Interviewer: The surface this antibody Fv covers takes in the target's N-terminal tail, the end of a helix, the loop after it and the neighbouring strand ends. The target is an archaeal DsrE family protein.

Target sequence: MLMASRVLVIVATGDREKALAGLMYAKNASKYGWVEDVKLILFGPSERLAAEDEEVGGRVRELSHLHPYACKAVSDRYETSERLRELGVEVEYVGSIVSRFIKEGYTPLVW

Starting Fv: VH: QVQLQQPGTDLVKPGASVKLSCKASGYTFTEFVVHWVKQRPGQGLEWIGNIFVDIDEVNQNEKFKNKATLTVDKSSSTAYMHLSSLTSEDSAVYYCAIVDNKNIYWGQGTTLTVSS VL: DIVMTQSQKFMSTSVGDRVSVTCKASQNVDTHVAWYQQKPGQSPKALIYSASKHFSGVPDRFTGSGSGTDFTLTISDVQSEDLTEYFCEQYRNLPATFGGGTKLEIK

Predicted complex (target, then binder):
């Protein structure tokens, strides 16, 4: 009795309110079973937002059960990798991960 | 604590209609999708349909389009399934269920008996 | 409608054994398959979704596999509480459809 849709939420924005909106969608779609599965990736300026902004970081921590990823190339530049791991985020090169989820039938939504 | 409360039994006569209830508690009723499933004795499960409570959108198995009508009452956090023109084929256990990111939560089921 | 066939209605096994319950779809359903357990007089319990992913609290001895049309629920180290009925479901296409069930019994 699941919805067959699969969603990949990519939060890439440096805009705090846009990042919070993307995280809210990921939370609600997962929590309320609107789709079969939700994956979360932080990519670009939103990695810094998650590491530095208490509200954004708190929302990411609430979503650690989705096993979120962040891009290693970006987190190394910002020196945010350890903070992101403390939030439950796996730090990896995400290009191949995004491609793998798309191949597995995830529809990407970018914020 | 998530709970879906259904009456345990209902006895009705052929040709009548019945409105089966599924009362929700322990979660935000309007945000979830409510599913309905039929199980006849010795038979597998049949998906009847679902309702997106907040937008009042129904997806329904074509087999049941003239048999079942799915509705909600948001003020009482209750989902309903109206079954019409009852026959012995409608005698079954009817479940409501919701899905979150971790589990499927089921009502206890209502055993409907259509008896002449 | 997509027909889900569980060819074995009954299977005999013993506590501690490894048993596999199979399910075949009448057409490709990718990995949009769930598995359910149901004890007599109880509501179904969800075990597996997306062919191989666990719902919360499902013991590791339950594993799901398959894609396309052929799916398997494997129970390793069978426990006495596992001797009950199992159903597969496809949810790729509406209407969602269920297999007829497989009852695991003590050998």
């Amino acid at each position: 009795m699941l919805m067959a849709s699969r969603v990949l939420v990519i939060v890439a924005t440096g805009d705090r309110e846009k990042a919070l909106a993307g995280l809210m969608y990921a939370k609600n779609a997962s929590k309320y079973g609107w789709v079969e599965d939700v994956k979360l990736i932080l990519f670009g300026p939103s990695e810094r937002l998650a590491a530095e902004d208490e509200e954004v970081g708190g929302r990411v921590r609430e979503l650690s059960h989705l096993h979120p990823y962040a891009c290693k190339a970006v987190s190394d530049r910002y020196e945010t990798s350890e903070r992101l791991r403390e939030l439950g985020v796996e730090v990896e090169y995400v290009g191949s991960i995004v491609s793998r989820f798309i191949k597995e039938g995830y529809t990407p939504l970018v914020w | 604590q998530v709970q879906l409360q259904q009456p345990g039994t209902d006895l009705v006569k052929p040709g009548a209609s019945v409105k089966l209830s599924c009362k929700a508690s322990g979660y935000t009723f309007t945000e979830f999708v409510v599913h309905w499933v039929k199980q006849r004795p010795g038979q597998g499960l049949e998906w009847i349909g679902n309702i997106f409570v907040d937008i009042d959108e129904v997806n329904q198995n074509e087999k049941f389009k003239n048999k079942a009508t799915l509705t909600v009452d948001k003020s009482s956090s209750t989902a309903y399934m109206h079954l019409s023109s009852l026959t012995s084929e409608d005698s079954a256990v009817y479940y409501c269920a919701i899905v979150d990111n971790k589990n499927i939560y089921w009502g206890q089921g209502t055993t409907l008996t259509v008896s002449s | 409608d997509i027909v889900m066939t569980q060819s074995q209605k009954f299977m005999s096994t013993s506590v501690g054994d490894r048993v596999s319950v199979t399910c075949k779809a009448s057409q490709n359903v990718d990995t949009h398959v769930a598995w359910y357990q149901q004890k007599p007089g109880q509501s179904p319990k969800a075990l597996i979704y997306s062919a191989s992913k666990h719902f919360s609290g499902v013991p590791d001895r339950f594993t799901g596999s398959g894609s396309g049309t052929d799916f398997t629920l494997t129970i390793s180290d069978v426990q006495s509480e596992d001797l009950t009925e199992y159903f597969c479901e496809q949810y790729r296409n509406l209407p969602a459809t269920f297999g007829g069930g497989t009852k695991l019994e003590i050998k």

How should we read the results?

Designer: Every structure and binding effect here is computed, not measured. Numbering is sequential along each chain. Each round edits the template, meaning the best design so far.

Interviewer: We begin with heavy-chain V33I + light-chain T31D. V33 has no stable target contact, and T31 hydrogen-bonds to target R6. Does the pair disrupt association?

Designer: No, predicted association is about the same, so the template stays. I33 reaches target M3, D31 forms a salt bridge with R6, and heavy-chain T28 meets target Y32. Light-chain H32 stops resting against R6, which may offset those gains.

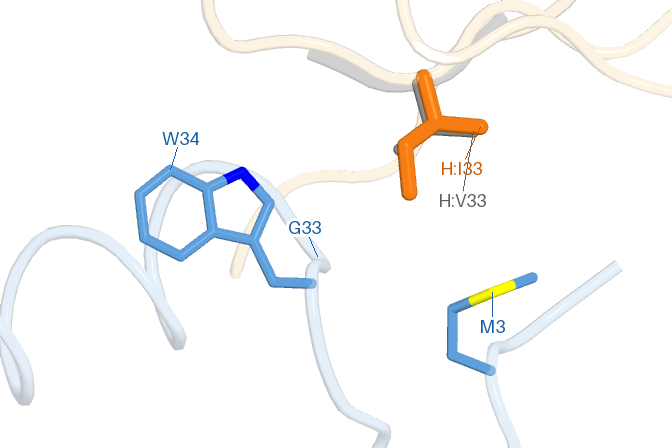
Heavy-chain V33I near target M3, G33 and W34, with the old side chain gray, the new one orange and target residues blue. Each close-up shows one of several predicted models, with close polar atoms joined by dashes; only those that persist from model to model count as bonds in the text.

Interviewer: Next is heavy-chain A97Y + light-chain K53M. A97 touches target M1. K53 forms a salt bridge with target D37 and hydrogen-bonds to Y106, though it sits near the like-charged K39. The effect on binding?

Designer: Negative, and strongly so in the prediction. No reliable pose emerges. Tyrosine may crowd the space around M1, while methionine gives up lysine's polar bonds.

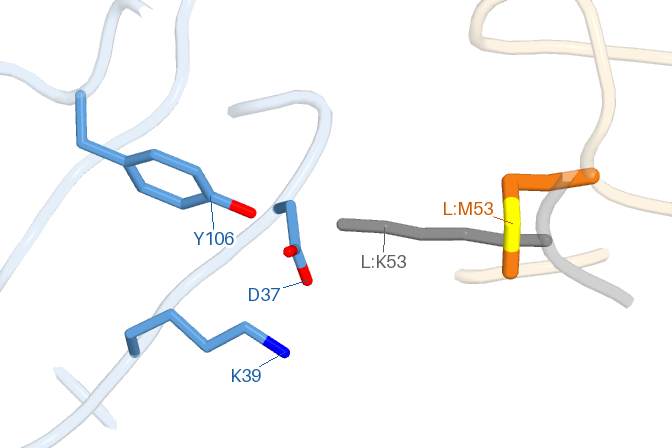
Light-chain K53M beside target D37, K39 and Y106.

Interviewer: Heavy-chain F32 lies against target Y32, and light-chain S50 hydrogen-bonds to target E36. Is F32W + S50A a neutral change?

Designer: No, it's predicted to be very detrimental, and the binder cannot be placed with confidence. Tryptophan may be too bulky there, and alanine lacks serine's hydroxyl, but either could be responsible.

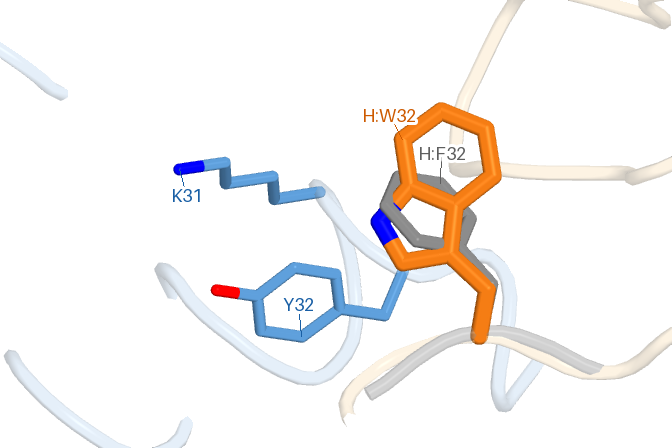
Heavy-chain F32W with target K31 and Y32, the variant overlaid on the template's pose.

Interviewer: Heavy-chain I104 touches target M1, while light-chain R92 only grazes target A4. Which way does binding move with I104V + R92D?

Designer: Downward: predicted binding deteriorates sharply, with no trustworthy pose. Valine may leave a gap beside M1, and the charge reversal may be unwelcome on a surface that includes target E36.

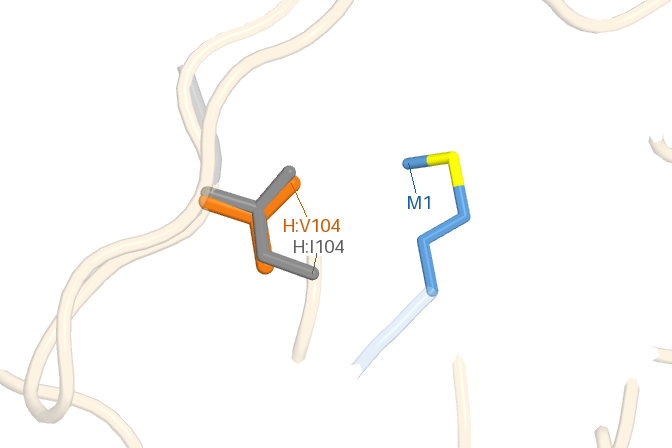
Heavy-chain I104V next to target M1, superimposed on the template's pose.

Interviewer: Heavy-chain T28 has no lasting target contact. Light-chain Y91 touches target L2, A4 and E36, and hydrogen-bonds to E36. Briefly, how does T28S + Y91F change binding?

Designer: It badly erodes predicted binding and leaves the pose uncertain. Phenylalanine keeps the ring but drops the hydroxyl, so the bond to E36 is a suspect, although T28S may contribute too.

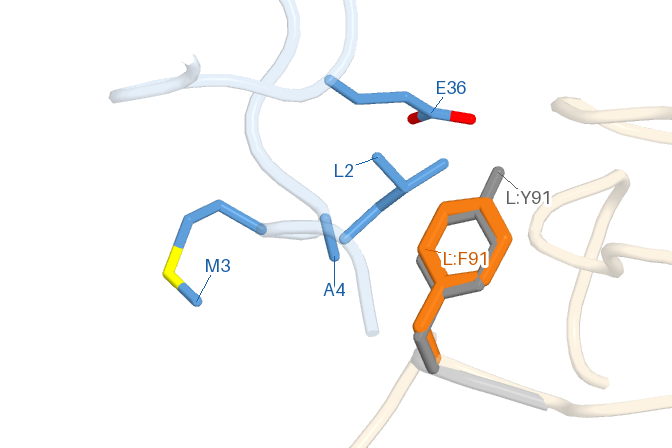
Light-chain Y91F among target L2, M3, A4 and E36, overlaid on the template's pose.

Interviewer: Now heavy-chain F52I + light-chain Y91Q, changing that same tyrosine and a ring that rests on target M3. Does the variant gain or lose affinity against the template?

Designer: It loses a great deal of predicted affinity, and no dependable pose appears. Glutamine can hydrogen-bond, but both edits remove flat aromatic surfaces that plausibly cradle the target's tail.

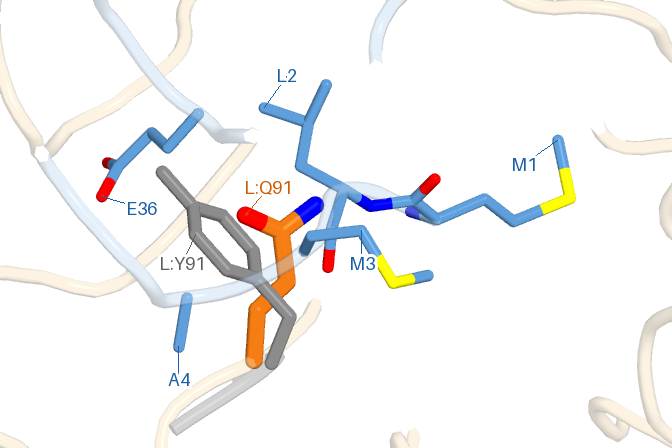
Light-chain Y91Q with target M1, L2, M3, A4 and E36, superimposed on the template's pose.

Interviewer: Heavy-chain H35 and A97 both touch target M1, and H35 also hydrogen-bonds to its backbone. Does H35F + A97F disrupt association?

Designer: Yes, predicted association is severely disrupted, with no credible placement. M1 sits deep between the antibody's chains, and phenyl rings probably overfill its pocket. That would also fit the A97Y result.

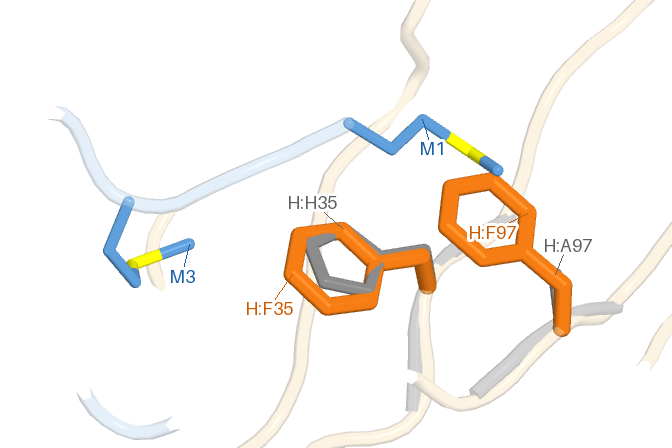
Heavy-chain H35F and A97F around target M1 and M3, overlaid on the template's pose.

Interviewer: Heavy-chain D100 only skims target S30, K31 and G33. Light-chain H32 touches target A4 and R6 and hydrogen-bonds to R6 and E36. What's the effect of D100F + H32F?

Designer: Positive. Predicted binding plainly improves, and this becomes the template. Heavy-chain F100 settles against target K31 and Y32, while light-chain F32 covers A4, R6 and E36. The rings probably suit the nonpolar stretches of those side chains, though neither edit can take sole credit.

Neighbours adjust too. Heavy-chain V99 reaches target G33, K102 forms a salt bridge with target D37, and N101 bonds to the target's K31 backbone while releasing S30 and H65. Light-chain S50 loses its bond to target E36.

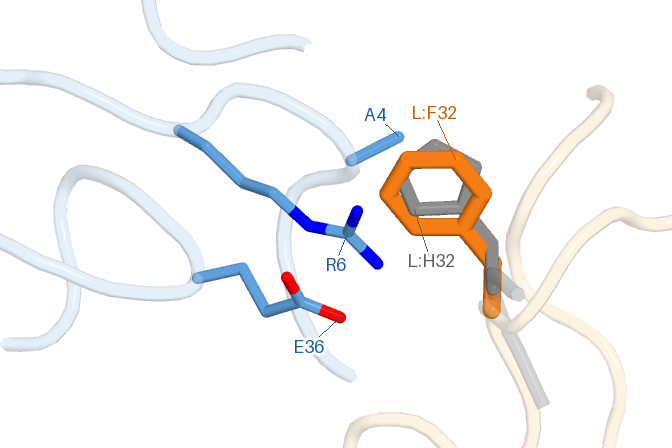
Light-chain H32F against target A4, R6 and E36.

Interviewer: Light-chain F32 now covers target A4, R6 and E36, while light-chain Y91 touches target L2 and bonds to E36. Is F32D + Y91K neutral?

Designer: No, the prediction is highly detrimental, without a settled pose. The new charges look complementary to R6 and E36, but burying charges is costly and may not make up for the missing rings.

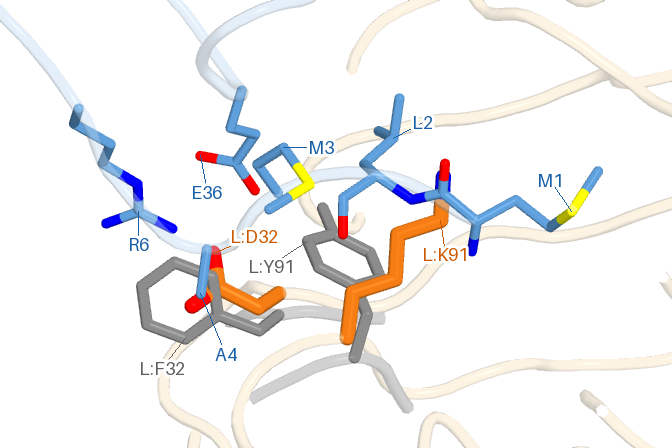
Light-chain Y91K and F32D with target M1, L2, M3, A4, R6 and E36, overlaid on the template's pose.

Interviewer: Take heavy-chain E31F + light-chain F32Y. E31 touches target Y32 and W34, with a backbone hydrogen bond to W34, and F32 has the contacts just described. Which direction does binding take?

Designer: Steeply downward in the prediction, and the pose is unresolved. The added hydroxyl may not fit, or a rigid ring may sit poorly where glutamate did. The contacts can't distinguish these.

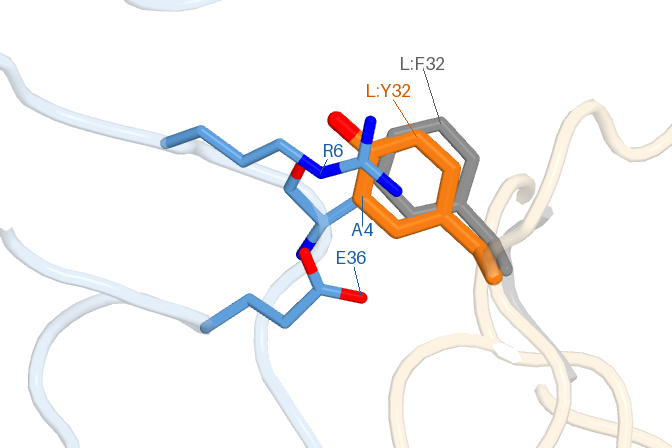
Light-chain F32Y near target A4, R6 and E36, superimposed on the template's pose.

Interviewer: Light-chain K53 pairs with target D37 near K39, and light-chain F55 leans on target L2. What does K53E + F55I do to binding?

Designer: It greatly erodes predicted binding, giving no reliable arrangement. Glutamate might suit K39 but should repel D37. Like K53M, it removes the salt bridge, and isoleucine may also cover L2 less well.

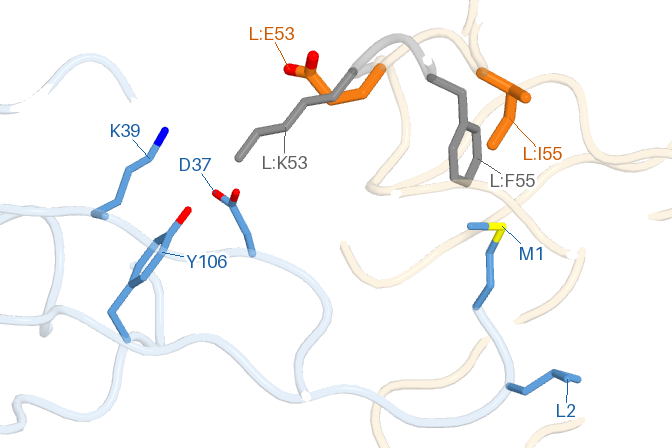
Light-chain K53E and F55I with target M1, L2, D37, K39 and Y106.

Interviewer: Heavy-chain F100 rests against target K31 and Y32, and K102 pairs with target D37. Does F100Y + K102L gain or lose affinity?

Designer: It loses heavily in predicted affinity. Y100 only brushes target Y32, and L102 finds no lasting partner. Contacts around the tail shuffle as well, with heavy-chain H35 and V37 no longer pressed against target M1. Weakening this loop's hold may unseat the whole binder.

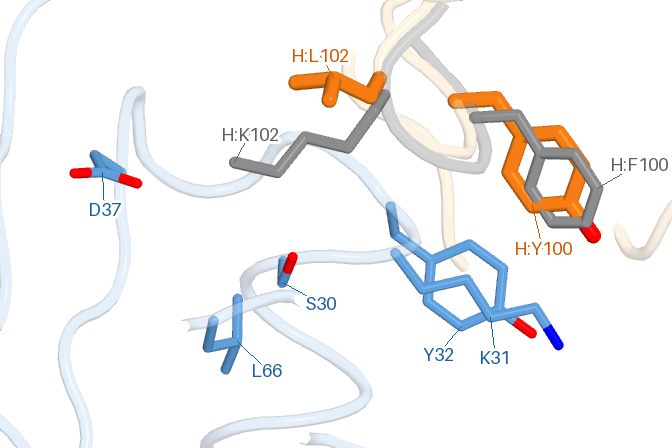
Heavy-chain K102L and F100Y near target S30, K31, Y32, D37 and L66.

Interviewer: In this template, heavy-chain T28 and F32 both touch target Y32, and T28 hydrogen-bonds to it. Does T28S + F32Y disrupt association?

Designer: Yes, predicted association is badly disrupted. S28 lets go, and the new tyrosine only grazes target K31 and Y32. Added light-chain contacts with target A4 and E36 don't compensate, which suggests that a snug fit around target Y32 matters.

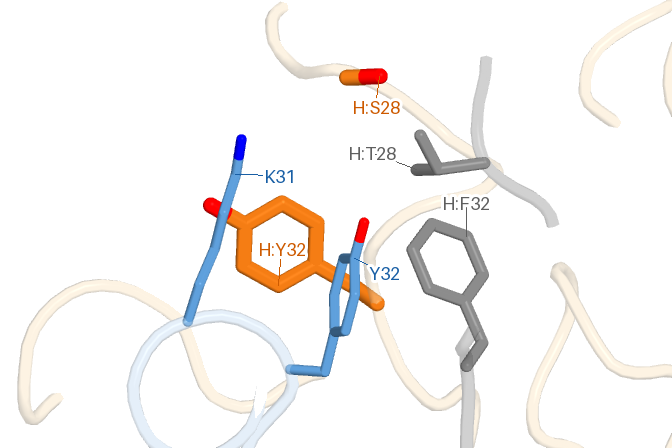
Heavy-chain F32Y and T28S beside target K31 and Y32.

Interviewer: Consider heavy-chain H35V + light-chain R92K. H35 touches target M1 and bonds to its backbone, while R92 just skims target A4. The effect?

Designer: Positive, a clear predicted gain, so it becomes the template. V35 keeps contact with M1 without the hydrogen bond, and K92 remains marginal. Light-chain Y91 gains contact with target M3 and A4, and light-chain Y49 with E36. A smaller nonpolar pocket wall may let the tail seat better, though the lysine's share is unknown.

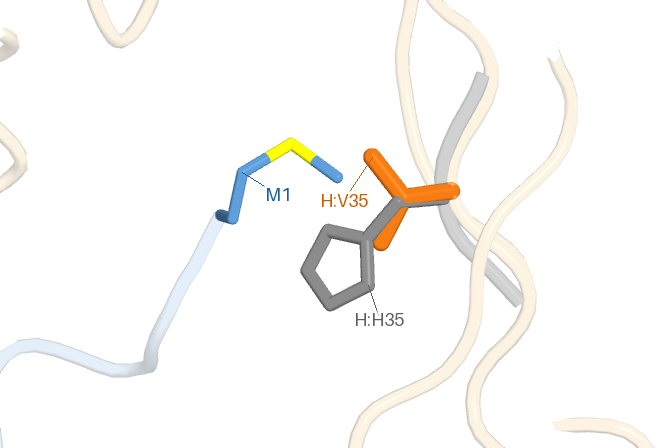
Heavy-chain H35V next to target M1.

Interviewer: Heavy-chain N101 makes a backbone-to-backbone bond with target K31. Light-chain Y91 now spans target L2, M3, A4 and E36, still bonding to E36. Is N101F + Y91T neutral?

Designer: No, it's strongly detrimental to predicted binding. F101 keeps the backbone bond and adds contact with K31, but T91 hardly reaches the tail or E36. Light-chain S50 bonds to E36 instead, and heavy-chain V33 slips off target M3. Threonine is probably too short to replace the tyrosine.

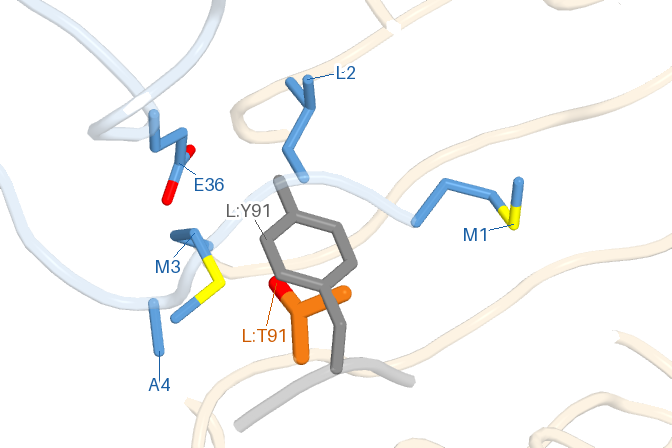
Light-chain Y91T with target M1, L2, M3, A4 and E36.

Interviewer: Heavy-chain F32 touches target Y32, and F100 touches target K31 and Y32. Which way does binding go with F32Y + F100L?

Designer: Downward: predicted binding is plainly worse, so the template stays. Both new residues keep the same partners, so the contacts don't explain the loss.

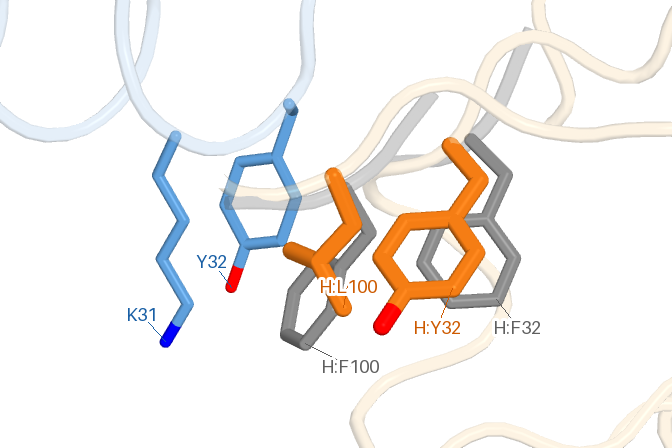
Heavy-chain F100L and F32Y against target K31 and Y32.

Interviewer: Which design comes out best overall?

Designer: The one carrying heavy-chain H35V + D100F and light-chain H32F + R92K. Its predicted binding is far better than the starting design's, with moderate confidence in the interface.

Final Fv: VH: QVQLQQPGTDLVKPGASVKLSCKASGYTFTEFVVVWVKQRPGQGLEWIGNIFVDIDEVNQNEKFKNKATLTVDKSSSTAYMHLSSLTSEDSAVYYCAIVFNKNIYWGQGTTLTVSS VL: DIVMTQSQKFMSTSVGDRVSVTCKASQNVDTFVAWYQQKPGQSPKALIYSASKHFSGVPDRFTGSGSGTDFTLTISDVQSEDLTEYFCEQYKNLPATFGGGTKLEIK

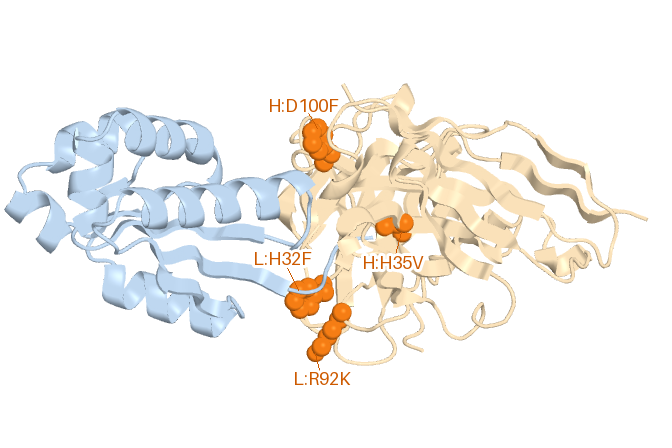
The whole final complex, with the target pale blue, the binder pale orange and side chains that differ from the start as orange spheres.

Interviewer: So what does this target want from a binder?

Designer: The predictions favor a roomy, largely nonpolar pocket for target M1, lined by heavy-chain V35, V37, I104 and W106 and light-chain Y36 and F98, with light-chain E89 bonding to its backbone. Aromatic rings cover the rest of the tail: light-chain Y49 and F55 at target L2, heavy-chain F52 at M3, and light-chain F32 at A4 and R6. Light-chain Y91 supplies both a ring for the tail and a hydroxyl for target E36.

At the helix end, they favor phenylalanines at heavy-chain 32 and 100, with heavy-chain T28 also beside target Y32. Target D37 suits positive partners, here heavy-chain K102 and light-chain K53.

They disfavor bulky rings at heavy-chain 97, replacing light-chain Y91, removing those lysines, and swapping the phenylalanines at heavy-chain 32 and 100 or light-chain 32, even for tyrosine. Because the edits come in pairs, each single-position preference remains an inference.